Client: The target is an ADP-ribosylglycohydrolase from Cyclobacteriaceae.

Target sequence: MEEQQYCPICEQEVHYSSRYPKHLCSSCMDLCSDAEGRPLAFYNISIIGHGCQGEYKDTGERYAGDTCYVKGILCKAEEHHFGGIVVEVV

Starting minibinder sequence: SVEELSEKEIREIAEEILKIIRRLVLKYYEKYGGLSKEEVIRYLDEMERFTRGNPALKKQLVINWSHYGKGLSDEEIGRLFLARLKEEARQ

Consultant: All structures and binding outcomes here are computed, not measured.

Client: The first mutant changes binder Glu88 to Met. What happens?

Consultant: Glu88 lies against target His81 and Phe82, hydrogen bonding to the histidine and the Phe82 backbone. Computed binding goes down sharply. The model cannot place this mutant reliably, perhaps because methionine cannot replace those bonds.

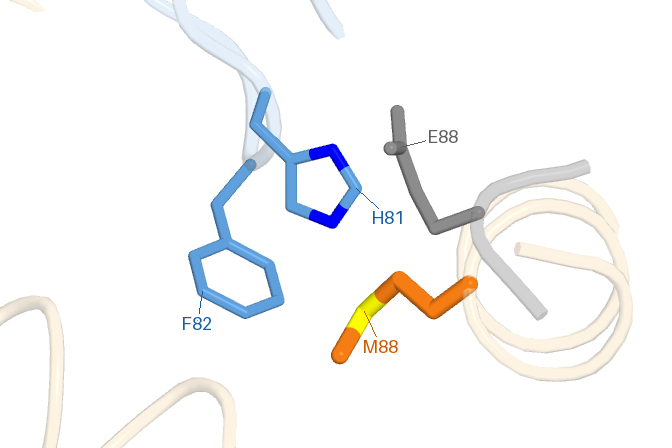
Binder Glu88 to Met near target His81 and Phe82, with the old side chain gray, the new one orange and target residues blue. Only one of the repeated predictions is pictured each time, with dashes for its possible hydrogen bonds; only those that persist from model to model count as bonds in the text.

Client: What about binder Asn64 to Leu?

Consultant: Asn64, in helix 3, hydrogen bonds to target Asn44 and touches Ile47. The change is predicted to be very harmful, leaving no dependable structure. Leucine is similar in size, so the missing amide probably matters.

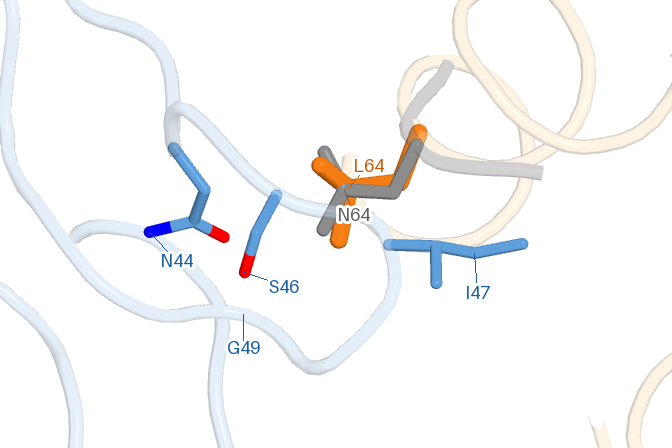
Binder Asn64 to Leu near target Asn44 and Ile47.

Client: And binder Arg84 to Lys?

Consultant: Arg84, in helix 4, forms a salt bridge with target Glu79, hydrogen bonds to the Ile48 backbone and touches His50 and Phe82. The mutant is less likely to bind, by the model, and its placement is uncertain. Lysine keeps the charge, suggesting that arginine's broad, hydrogen-donating tip also counts.

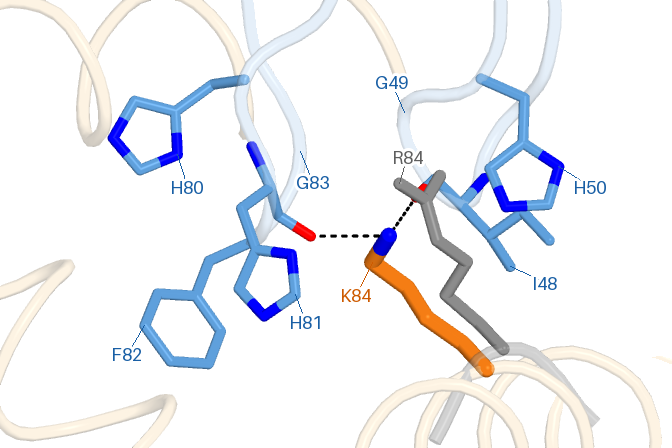
Binder Arg84 to Lys near target Ile48, His50 and Phe82.

Client: How does binder Phe81 to Lys fare?

Consultant: The ring rests against target Ile47 and Ile48. Computed binding drops steeply, and no trustworthy complex emerges. Burying a charge against these greasy side chains is probably costly.

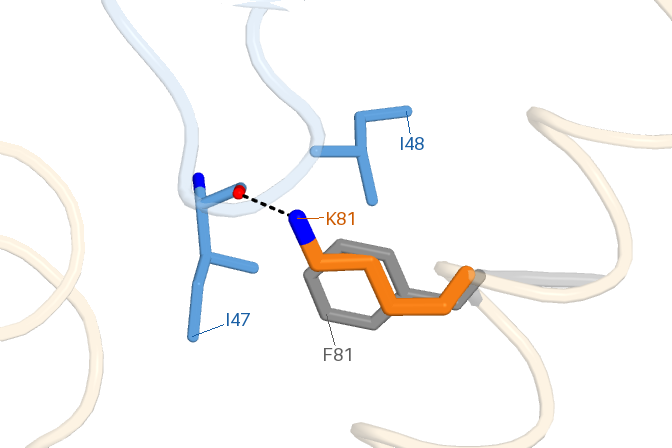
Binder Phe81 to Lys near target Ile47 and Ile48.

Client: What if we change binder Leu57 to Tyr?

Consultant: Leu57 nestles against target His80 and Gly84. Tyrosine is predicted to be harmful. The model settles on no clear arrangement, though the larger ring may crowd this spot.

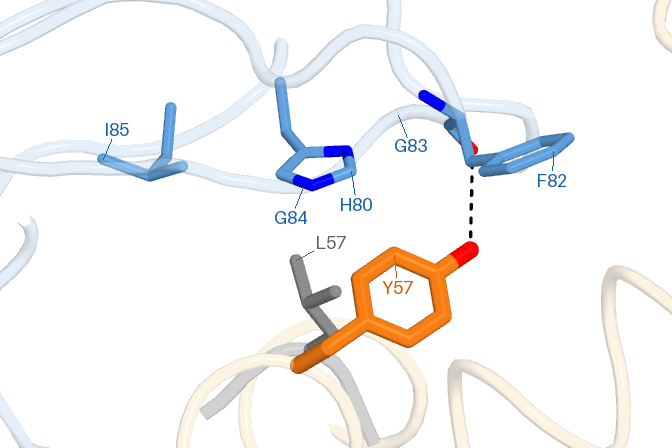
Binder Leu57 to Tyr near target His80 and Gly84.

Client: And binder Tyr68 to Thr?

Consultant: Tyr68 hydrogen bonds to the backbone of target Asn44 and covers Ile45, Ser46 and Ile47. By the model, this mutant is far less likely to bind, with no reliable placement. Threonine is probably too short to span that loop.

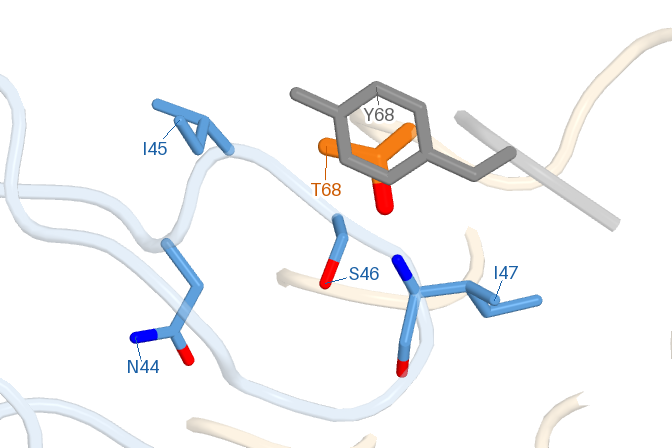
Binder Tyr68 to Thr near target Asn44 through Ile47.

Client: What does binder Asn64 to Met do?

Consultant: It replaces the amide that meets target Asn44 and Ile47. Computed binding goes far down, and the geometry is unresolved. Flexible methionine fails like leucine, again pointing to the hydrogen bond.

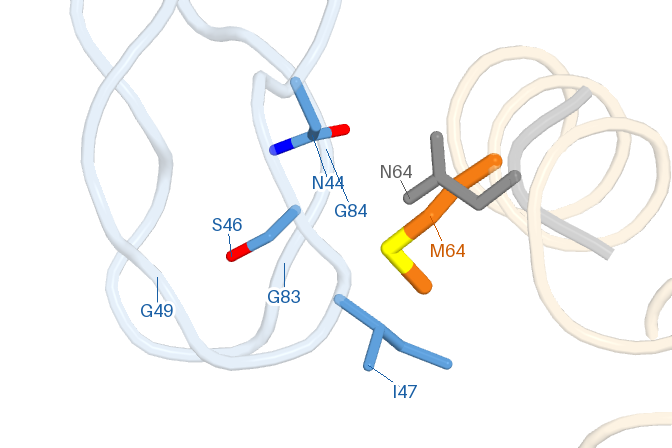
Binder Asn64 to Met near target Asn44 and Ile47.

Client: Suppose we combine binder Glu88 to Leu and Gln91 to Glu?

Consultant: Glu88 hydrogen bonds to target His81 and the Phe82 backbone, while Gln91 only grazes His81. The pair is predicted to be very harmful and yields no credible complex. Losing Glu88 would fit the earlier methionine result, but these two changes cannot be separated.

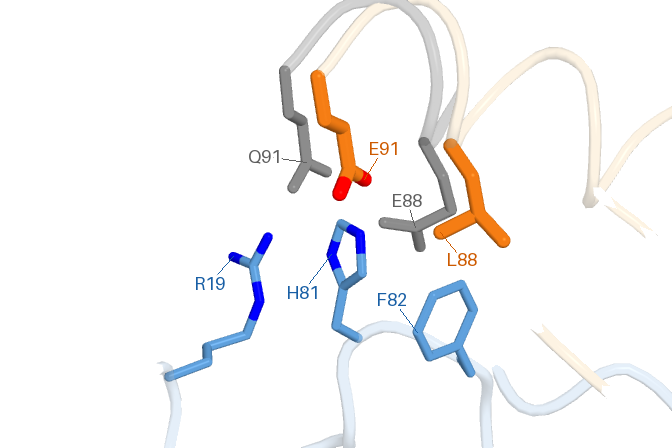
Binder Glu88 to Leu and Gln91 to Glu near target Arg19, His81 and Phe82.

Client: What about binder His67 to Arg?

Consultant: His67, in helix 3, has no lasting contact with the target. Computed binding goes up greatly, and this becomes the parent sequence. Arginine lies against target Tyr43 and forms a salt bridge with Glu55, so its reach and charge probably explain the gain. Among other shifts, binder Lys59 pairs with target Asp30, and binder Asn54 meets target His15.

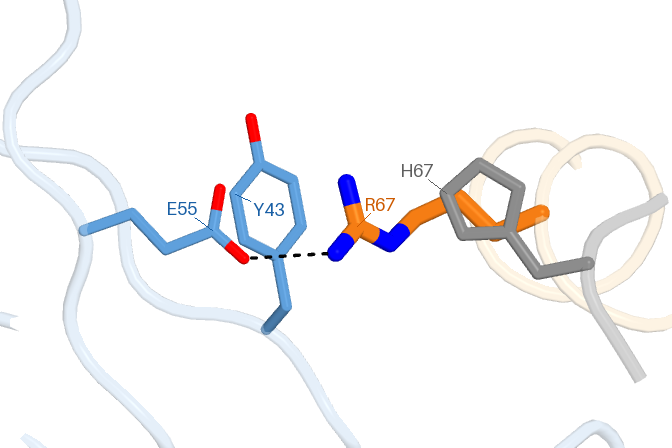
Binder His67 to Arg near target Tyr43 and Glu55.

Client: And binder Glu46 to Tyr with Arg84 to His?

Consultant: Both original residues touch target Phe82, and the arginine also engages Ile48, His50 and Glu79. Together the changes are predicted to be harmful. The tyrosine scarcely reaches Phe82, and the histidine retains only a contact with Ile48. Losing the salt bridge and backbone hydrogen bond may be responsible, though neither change is isolated.

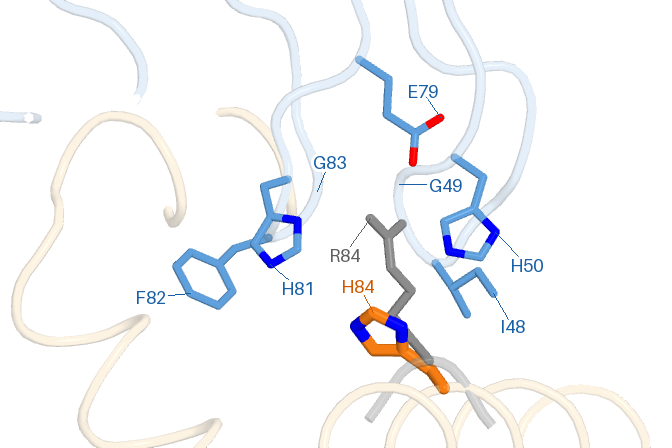
Binder Arg84 to His near target Ile48, Glu79 and Phe82.

Client: How about binder Asn54 to His?

Consultant: This loop residue touches target His15. The model makes the mutant much less likely to bind. Histidine keeps that contact, but others slip, including the hydrogen bond from binder Glu88 to the target Phe82 backbone. The local contacts do not explain so large a drop.

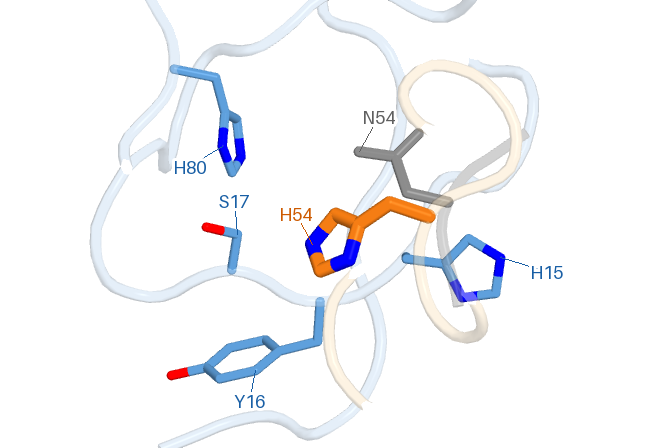
Binder Asn54 to His near target His15 and His80.

Client: What comes of binder Tyr43 to Leu plus Phe50 to Glu?

Consultant: Both sit in helix 2, where the tyrosine brushes target Phe82 and the phenylalanine contacts target His81 and Phe82. Computed binding goes up, so both changes enter the parent sequence. The leucine now rests on Phe82, while the glutamate hydrogen bonds to His80 and His81. Binder Arg84 also gains bonds to those histidines' backbones. Closer packing, added polar contacts or both could be responsible.

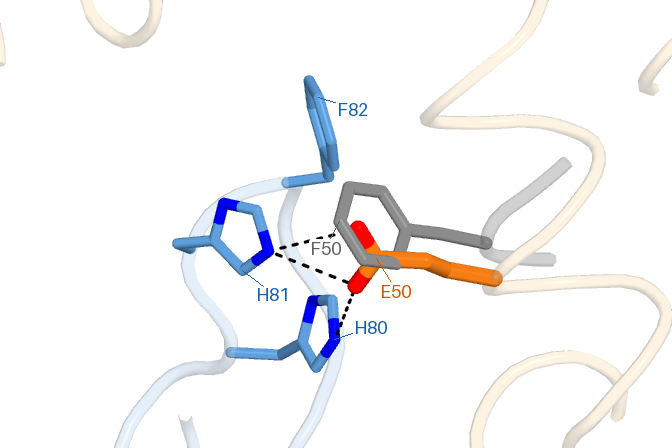
Binder Phe50 to Glu near target His80, His81 and Phe82.

Client: And binder Leu57 to Ala?

Consultant: Leu57 still touches target His80 and Gly84. Trimming it is predicted to be harmful. Alanine makes no lasting contact, and binder Glu50 loses its hydrogen bonds to the target histidines. Since tyrosine also fares worse, a medium-sized hydrophobic side chain seems to fit here.

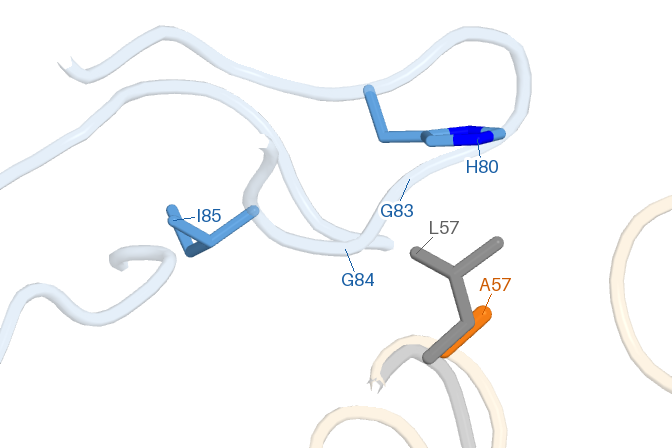
Binder Leu57 to Ala near target His80 and Gly84.

Client: What happens with binder Asn64 to Phe?

Consultant: Asn64 still bonds to target Asn44 beside Ile47. Computed binding falls heavily, with no convincing docked structure. Like leucine and methionine, phenylalanine lacks the amide, which is the likely common problem.

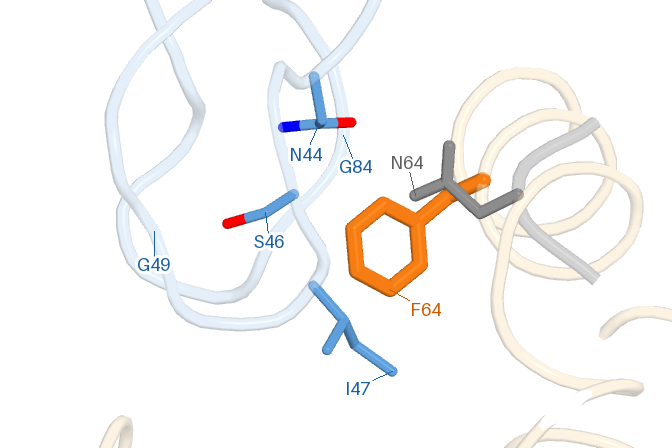
Binder Asn64 to Phe near target Asn44 and Ile47.

Client: And binder Glu87 to Trp?

Consultant: Glu87 hydrogen bonds to target His50. The mutant is less likely to bind, by the model. Tryptophan finds no steady partner, and binder Glu50 loses hold of target His80. The extra bulk apparently offers nothing to replace the polar contact.

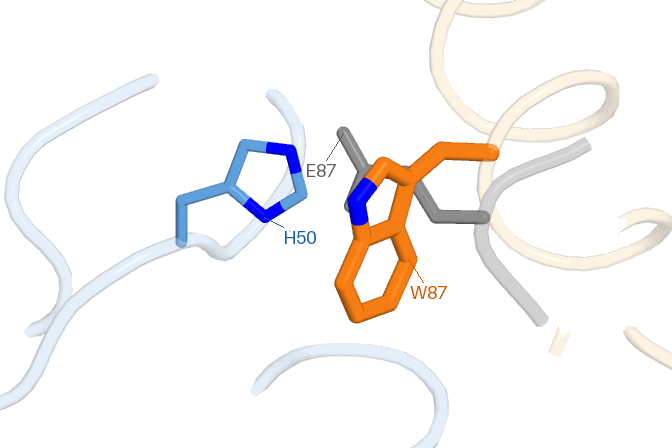
Binder Glu87 to Trp near target His50.

Client: What about binder Gln60 to Lys together with Leu85 to Ile?

Consultant: The glutamine contacts target Tyr43, Gly84 and Ile85, and the leucine meets target Phe82. This combination is predicted to be very harmful. Lysine gains a hydrogen bond to the target Phe42 backbone but leaves Tyr43, and the new isoleucine loses Phe82. The salt bridge between binder Glu88 and target Arg19 also disappears. The losses probably outweigh the new bond, though either change could be to blame.

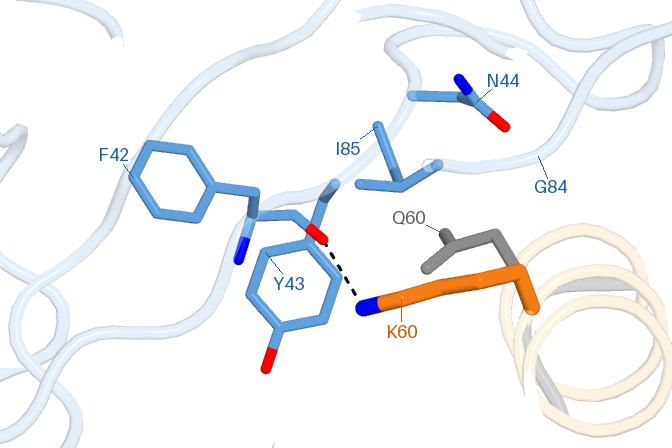
Binder Gln60 to Lys near target Phe42, Tyr43, Gly84 and Ile85.

Client: How does binder Asn54 to Met fare?

Consultant: Asn54 sits against target His15. The change is predicted to be helpful and joins the parent sequence. Methionine touches both His15 and His23 on the target. Binder Glu50 trades its bond with target His81 for one with His15, while binder Lys59 loses its salt bridge. A flexible chain may settle here in a way that histidine's rigid ring cannot.

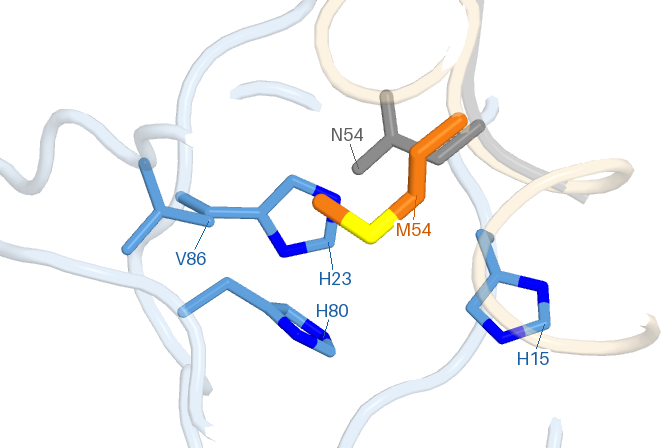
Binder Asn54 to Met near target His15 and His23.

Client: And binder Glu50 to Asp?

Consultant: Glu50 hydrogen bonds to target His15 and His80 and touches Phe82. The change is predicted to be harmless but no real help, so the parent sequence stays. Aspartate keeps both bonds, although the Phe82 contact goes, as does binder Tyr68's bond to the target backbone. The carboxylate seems to matter more than chain length.

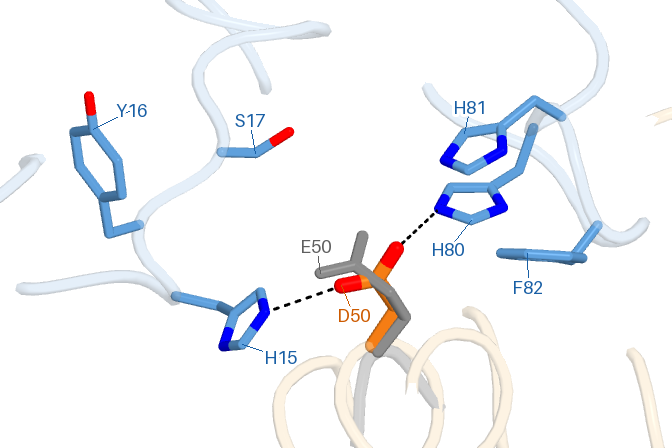
Binder Glu50 to Asp near target His15, His80 and Phe82.

Client: Which design is best overall?

Consultant: It carries binder Tyr43 to Leu, Phe50 to Glu, Asn54 to Met and His67 to Arg. Its computed binding is far above that of the start, and its interface is confidently modelled.

Final sequence: SVEELSEKEIREIAEEILKIIRRLVLKYYEKYGGLSKEEVIRLLDEMERETRGMPALKKQLVINWSRYGKGLSDEEIGRLFLARLKEEARQ

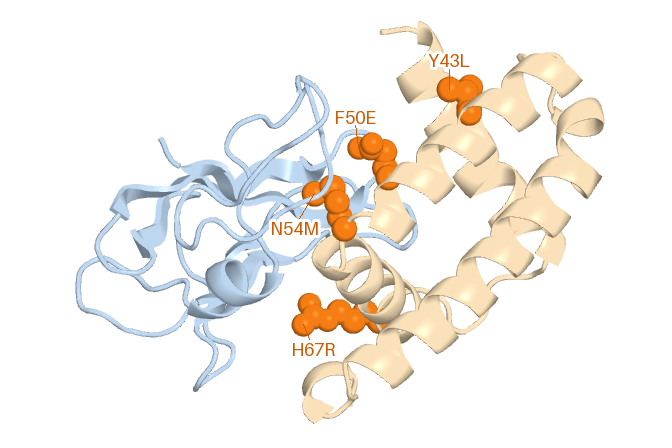
The whole final complex, with the target pale blue, the binder pale orange and side chains that differ from the start as orange spheres.

Client: So what does this target want from a binder?

Consultant: The predictions favor hydrophobic cover for two target loops. Binder Tyr68 and Phe81 supply aromatic rings around target Ile47, while a medium-sized leucine at binder position 57 fits against target His80 and Gly84.

They also favor specific polar partners. On the binder, these are an amide at 64 for target Asn44, arginines at 67 and 84 for target Glu55 and Glu79, and glutamates at 87 and 88 for target His50 and Arg19. Near target His15, either acidic residue suits binder position 50, and flexible methionine suits 54.

By the model, a binder should avoid nonpolar replacements at 64, 87 and 88, lysine at 81 or 84, a short side chain at 68, histidine at 54, and anything much larger or smaller than leucine at 57.